The target was a bacterial endonuclease/exonuclease/phosphatase domain-containing protein.

Target sequence: MKDKEIPTLIGGDFNIIPEDKDCYNPKAWEGDALFRPESINLWRSMLNIGYSDAFRIHNNRAAQFTFWDYQGGAWQKDHGIRIDHFLLSPEIADRMKSCTIDRAPRDKEKASDHTPIILEIHD

Starting nanobody, numbered sequentially along the chain: QVQLQESGGGLVQAGGSLRLSCAASGSDSRVILNGWYRQAPGKQRELLASISELGRTDYADSVKDRFTISRDNAKNTVYLQINSLKPEDTAVYYCNSLNLNGYYRLLLYWGQGTQVTVSS

Predicted complex (target, then binder):
Amino acid sequence: MKDKEIPTLIGGDFNIIPEDKDCYNPKAWEGDALFRPESINLWRSMLNIGYSDAFRIHNNRAAQFTFWDYQGGAWQKDHGIRIDHFLLSPEIADRMKSCTIDRAPRDKEKASDHTPIILEIHD
Amino acid sequence: QVQLQESGGGLVQAGGSLRLSCAASGSDSRVILNGWYRQAPGKQRELLASISELGRTDYADSVKDRFTISRDNAKNTVYLQINSLKPEDTAVYYCNSLNLNGYYRLLLYWGQGTQVTVSS
Repeated sequence: MKDKEIPTLIGGDFNIIPEDKDCYNPKAWEGDALFRPESINLWRSMLNIGYSDAFRIHNNRAAQFTFWDYQGGAWQKDHGIRIDHFLLSPEIADRMKSCTIDRAPRDKEKASDHTPIILEIHD
Repeated sequence: QVQLQESGGGLVQAGGSLRLSCAASGSDSRVILNGWYRQAPGKQRELLASISELGRTDYADSVKDRFTISRDNAKNTVYLQINSLKPEDTAVYYCNSLNLNGYYRLLLYWGQGTQVTVSS
């Protein structure tokens, strides 16, 4: 029962790959802590109590990544995973305008191995 | 830091009931979600029930008609009432707490577990 809400926005590196389409090769990550059933169950529990995955509100496409390892040419091969998220309580989710992944900074010299995820909401 | 201690496990005959407790102590972090899990020997840890800070509950299909999660905020304790127990419910039961700290980072804490053994 969800009669009240404490409006909450939680963002950052969750270190959780929520589903197969958030990973370039799910078999390569099988058993990894970021892809273990325990992590996915926790993520699903947050959704089941009313939080929304901001990025997935408007975008259900595969291969939308926020992290590429520095090694093995992962960036050039698009061998990425989506582990940076915004979880939004219902009132915040209702005010969401957009949630996008900005790949451009990752392509630069000395870039972070993560790229920004950007959330825009109504006041 | 938050520390979690489970209690209330033990040996019980099939058809019986137990009330598991998960007492939290430590820091003043905001609790977002509490959960109960179990792990039988040789199996993966499985989520049984969760309760949000506002009291919304969710249950695994396998237990939703027999198990009830609840919380007493005054005692900082989360409970799992486990009824109509079967031998296949034999496992170590763990609680966890997902907290939001003052820097808006999620922190996950686990208890050490309590053994439940259901005899036929």

All structures and binding changes described here were computed predictions, and none was measured.

## Candidate 1: isoleucine 32 to arginine

Ile32, in the binder's CDR1, lay against Met46 on a target helix. For binding, swapping it for arginine was predicted to be strongly detrimental. The variant could not be placed reliably on the target, perhaps because a long, charged side chain was ill suited to a nonpolar contact.

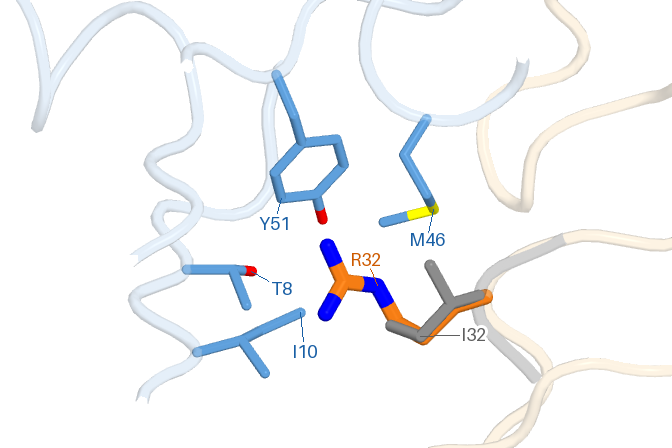
Isoleucine 32 to arginine, overlaid on the earlier pose near target Thr8, Ile10, Met46 and Tyr51, with the old side chain gray, the new one orange and target residues blue. The close-ups each come from a single predicted structure, whose polar contacts are dashed; the description keeps to bonds found in a majority of the models.

## Candidate 2: serine 52 to arginine

The starting nanobody remained the working design, and its CDR2 residue Ser52 touched the target's Ile49. With arginine there, the complex was expected to form far less readily. No dependable binding arrangement emerged, suggesting that this site could not accommodate arginine's length or positive charge.

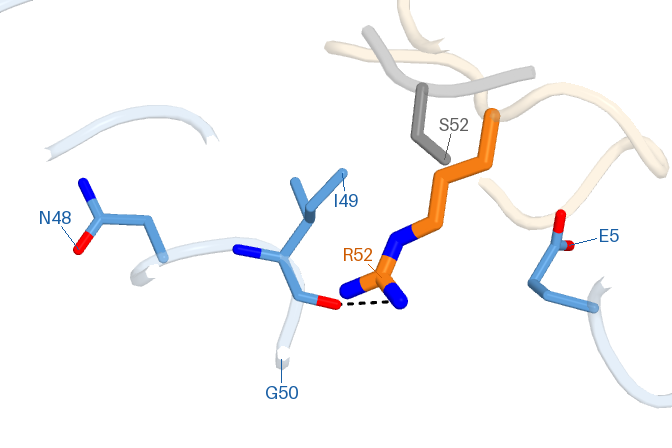
Serine 52 to arginine, with target Glu5, Asn48, Ile49 and Gly50.

## Candidate 3: leucine 100 to phenylalanine

In CDR3, Leu100 rested on Ile10 of a target strand. The phenylalanine variant performed far worse than the working design in the prediction, and its position on the target was uncertain. Both side chains are hydrophobic, so the ring's size or shape was the likelier difficulty.

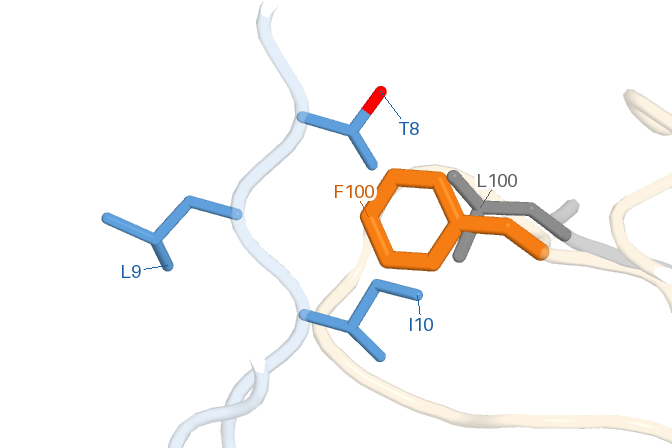
Leucine 100 to phenylalanine, with target Thr8, Leu9 and Ile10.

## Candidate 4: aspartate 58 to phenylalanine

Asp58 of CDR2 formed a hydrogen bond to the target's Asn48. In the phenylalanine variant, predicted recognition was about equal to that of the working design, which was retained. The ring leaned against Asn48, while binder Arg56 lost its hydrogen bond to that residue's backbone. The added surface contact may have offset the missing polar interactions.

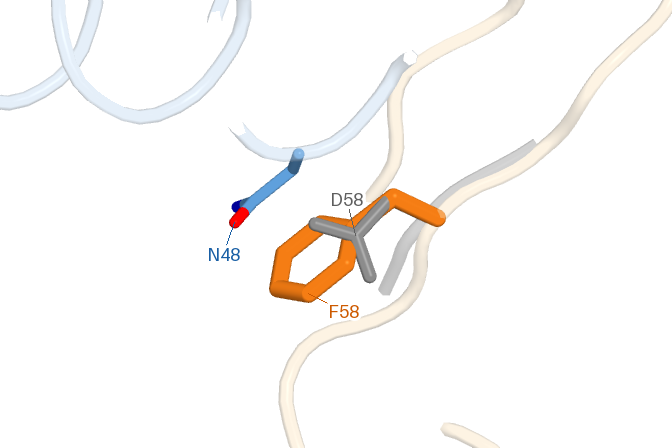
Aspartate 58 to phenylalanine, with target Asn48.

## Candidate 5: glutamate 53 to tryptophan

Glu53, also in CDR2, contacted Ile6 in a target loop. With tryptophan in its place, modelled binding appeared greatly diminished, and no credible complex was obtained. Although isoleucine is a natural partner for nonpolar groups, the rigid indole ring may have been too bulky here.

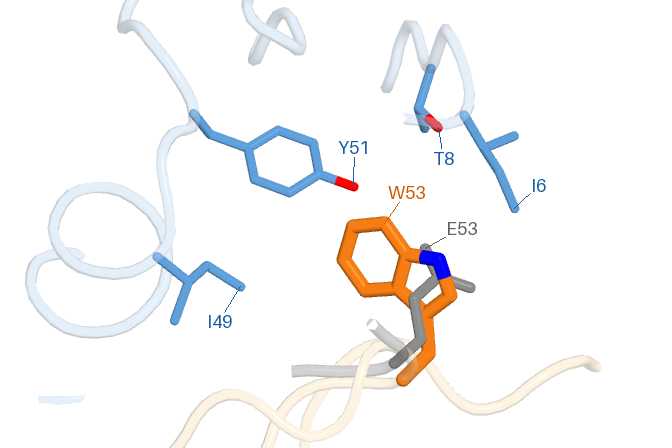
Glutamate 53 to tryptophan, with target Ile6, Thr8, Ile49 and Tyr51.

## Candidate 6: aspartate 58 to serine

This swap replaced binder Asp58, still hydrogen-bonded to the target's Asn48, with serine. Computed binding came out much weaker than for the working design, and the orientation was unresolved. Since phenylalanine had been tolerated, charge seemed dispensable; serine was probably too short to engage Asn48 well.

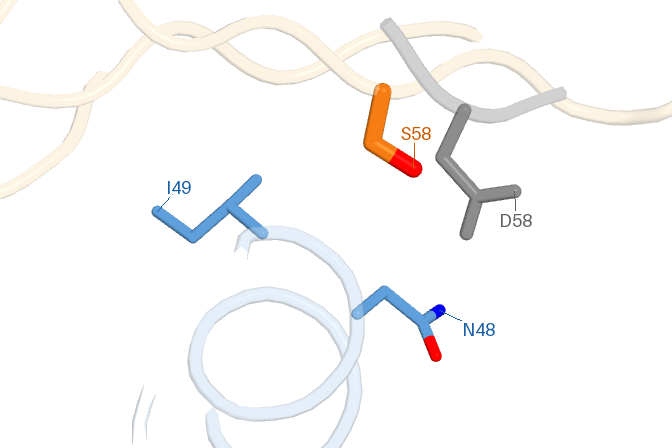
Aspartate 58 to serine, with target Asn48 and Ile49.

## Candidate 7: leucine 98 to tryptophan

Leu98 of CDR3 sat against the target's helical residues Leu42 and Met46. The swap to tryptophan was predicted to benefit binding, and this candidate became the working design. Trp98 kept those contacts and reached the target's Phe14 and Ile16, suggesting that it filled a hydrophobic patch more completely.

Elsewhere, binder Ile32 met target Tyr51, binder Tyr37 met target Leu42, and binder Arg56 moved its hydrogen bond from the backbone of Asn48 to that of Ile49. The binder's Leu100 and Leu106 drew away from target Ile10 and Phe14, respectively.

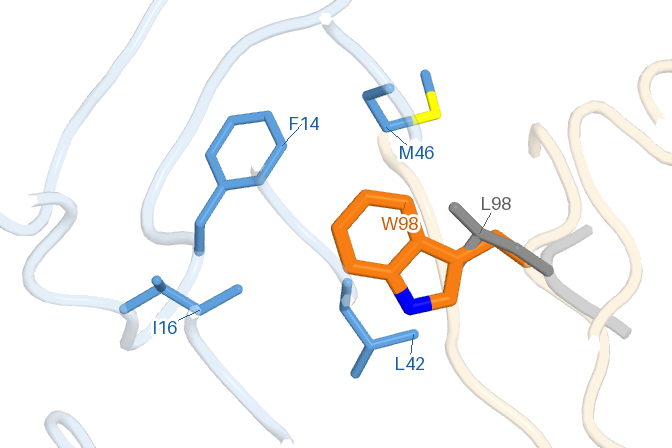
Leucine 98 to tryptophan, with target Phe14, Ile16, Leu42 and Met46.

## Candidate 8: tyrosine 104 to glycine

Tyr104 of CDR3 lay along the target's Leu9 and Gly11, with a backbone-to-backbone hydrogen bond to the latter. With glycine, the complex was expected to form about as readily, and the swap was not kept. The backbone bond survived, binder Leu100 regained target Ile10, and binder Leu106 reached target Met46. The aromatic ring thus seemed expendable.

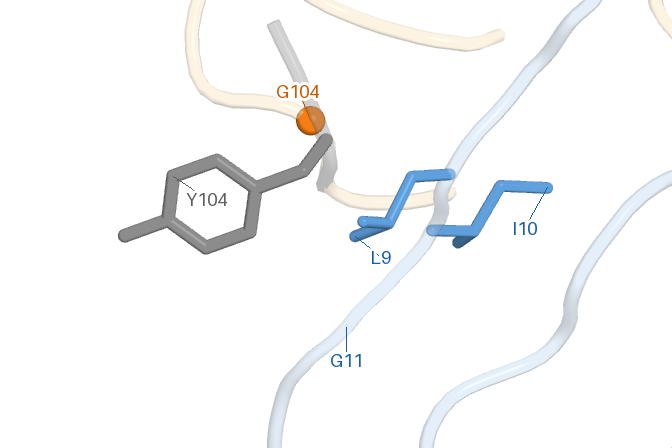
Tyrosine 104 to glycine, with target Leu9, Ile10 and Gly11.

## Candidate 9: arginine 30 to glutamine

In CDR1, Arg30 touched the target's Ile6 and hydrogen-bonded to Thr8. The glutamine variant was predicted to perform far worse than the working design and could not be positioned with confidence. Glutamine can donate hydrogen bonds, but it may have lacked the necessary reach or charge.

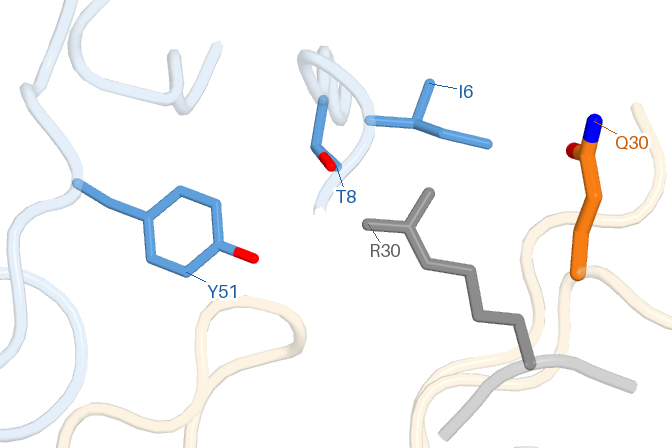
Arginine 30 to glutamine, with target Ile6, Thr8 and Tyr51.

## Candidate 10: serine 50 to threonine

Ser50 of CDR2 only grazed the target's Ser45. With threonine, modelled recognition matched that of the working design, which stayed unchanged. The contact remained marginal, so the added methyl group apparently contributed little. Binder Arg56 switched its hydrogen bond back to the backbone of target Asn48, and binder Gln44 left target Pro37.

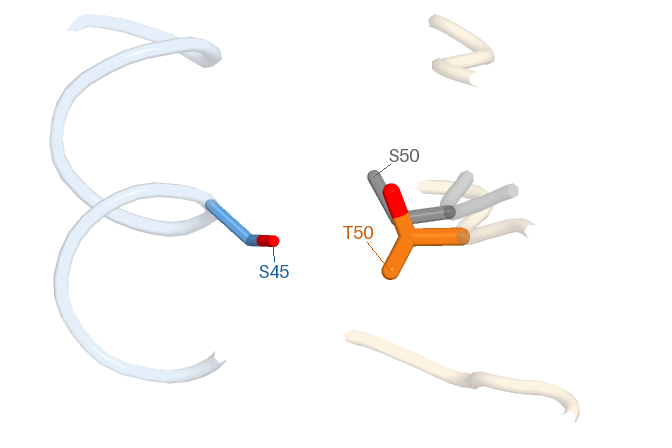
Serine 50 to threonine, with target Ser45.

## Candidate 11: arginine 30 to asparagine

Here asparagine replaced binder Arg30, the partner of the target's Ile6 and Thr8. Predicted binding appeared sharply reduced, with no trustworthy arrangement of the two proteins. Together with glutamine, this suggested that a shorter, neutral amide could not stand in for arginine.

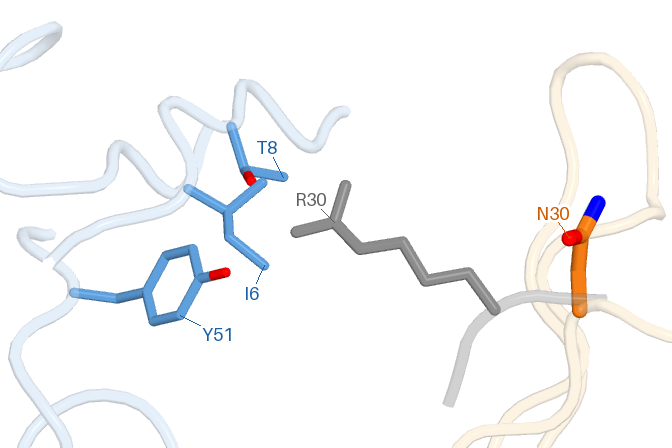
Arginine 30 to asparagine, overlaid on the earlier pose near target Ile6, Thr8 and Tyr51.

## Candidate 12: leucine 100 to glutamate

Binder Leu100 now made only light contact with the target's Thr8 and Ile10. With glutamate, computed binding came out far weaker than for the working design, and the complex was poorly defined. So light a contact did not readily explain the loss. Taken with phenylalanine, the result hinted that this site tolerated neither extra bulk nor negative charge.

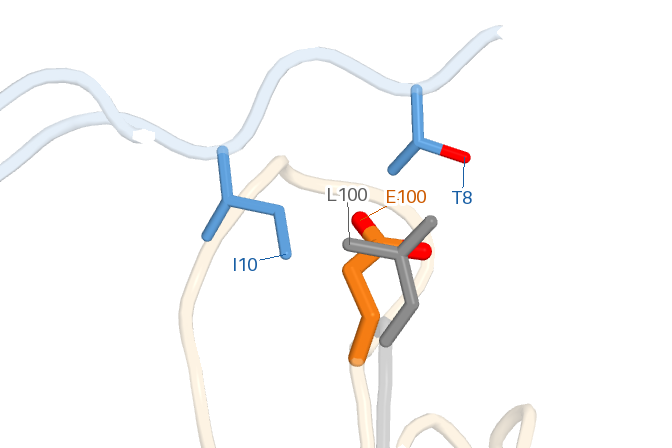
Leucine 100 to glutamate, with target Thr8 and Ile10.

## Candidate 13: tyrosine 104 to alanine

Binder Tyr104 still touched the target's Leu9 and Gly11 and shared a backbone hydrogen bond with Gly11. Swapping it for alanine was predicted to be beneficial, and the change was carried forward alongside Trp98. The backbone of Ala104 bonded instead to that of target Asp13, while binder Arg45 lost contact with target Glu38. Removing the ring may have let the loop settle differently along the strand. Glycine had brought no such gain, possibly because it left the loop too flexible.

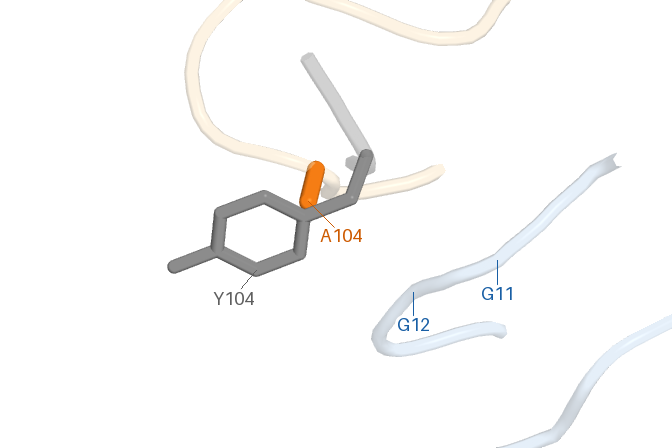
Tyrosine 104 to alanine, with the old binder overlaid on the new pose near target Gly11 and Gly12.

## Candidate 14: leucine 33 to methionine

Leu33 of CDR1 rested on the target's Leu42 and Met46. With methionine, the complex was expected to form more readily, and this candidate became the working design. Met33 kept both partners and added Ser45 and Ile49, its flexible, unbranched chain probably following the helix more closely. In the binder's framework, Leu47 reached target Leu42 and Trp110 reached target Glu38, whereas binder Ser52 and Leu108 eased away from target Ile49 and Leu42, respectively.

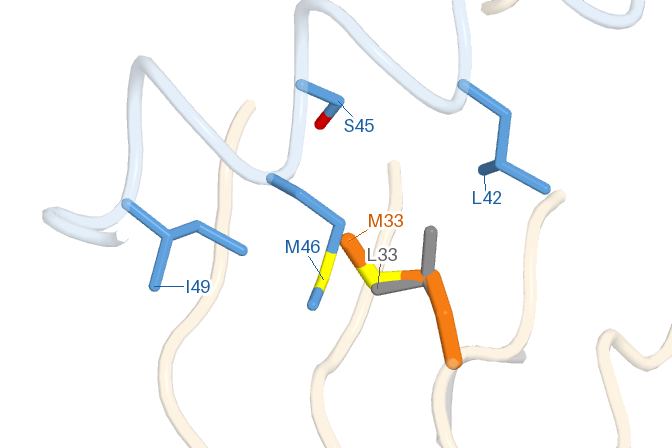
Leucine 33 to methionine, with target Leu42, Ser45, Met46 and Ile49.

## Candidate 15: serine 52 to aspartate

Binder Ser52 now just brushed the target's Ile49. The aspartate variant was predicted to perform on par with the working design and was not adopted. Asp52 touched Ile49 and Tyr51 and hydrogen-bonded to the tyrosine, which binder Arg56 also touched and bonded. Unlike arginine, aspartate seemed to fit, although the cost of partly burying its charge may have cancelled the new interactions.

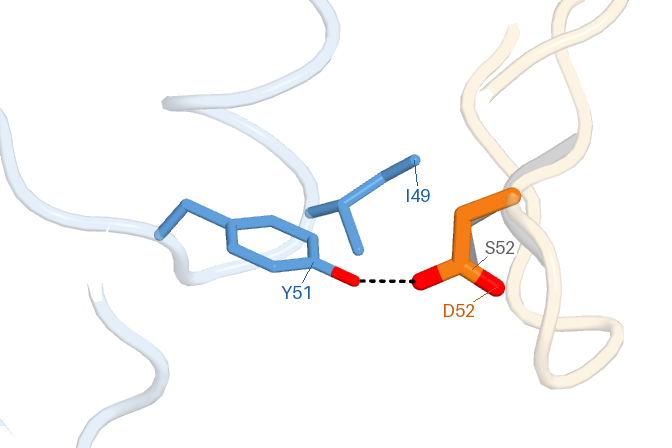
Serine 52 to aspartate, with target Ile49 and Tyr51.

## The final design and the target's preferences

The best design combined leucine 98 to tryptophan, tyrosine 104 to alanine and leucine 33 to methionine. Its interface was modelled with confidence, and its predicted binding was far better than at the start.

Final sequence: QVQLQESGGGLVQAGGSLRLSCAASGSDSRVIMNGWYRQAPGKQRELLASISELGRTDYADSVKDRFTISRDNAKNTVYLQINSLKPEDTAVYYCNSWNLNGYARLLLYWGQGTQVTVSS

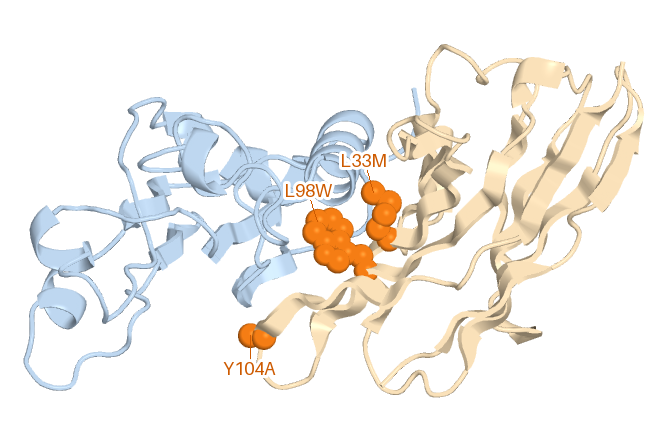
The whole final complex, with the target pale blue, the binder pale orange and side chains differing from the start as orange spheres.

The predictions favored hydrophobic coverage of the target's helix and the adjoining loop: a large aromatic at binder position 98 against Phe14, Ile16, Leu42, Trp43 and Met46, flexible methionine at 33 along the helix, and isoleucine at 32 against Ile10 and Met46. At 104 they favored alanine, whose backbone, like that of binder Leu106, bonded to target Asp13, the salt-bridge partner of binder Arg105. Position 58 appeared to need enough reach to meet target Asn48, and small residues sufficed at 50 and 52.

The predictions also favored retaining binder Arg30, Glu53 and Leu100, although these were not among the final design's main contacts. They argued against arginine at 32 or 52, shorter amides at 30, tryptophan at 53, serine at 58, and phenylalanine or glutamate at 100.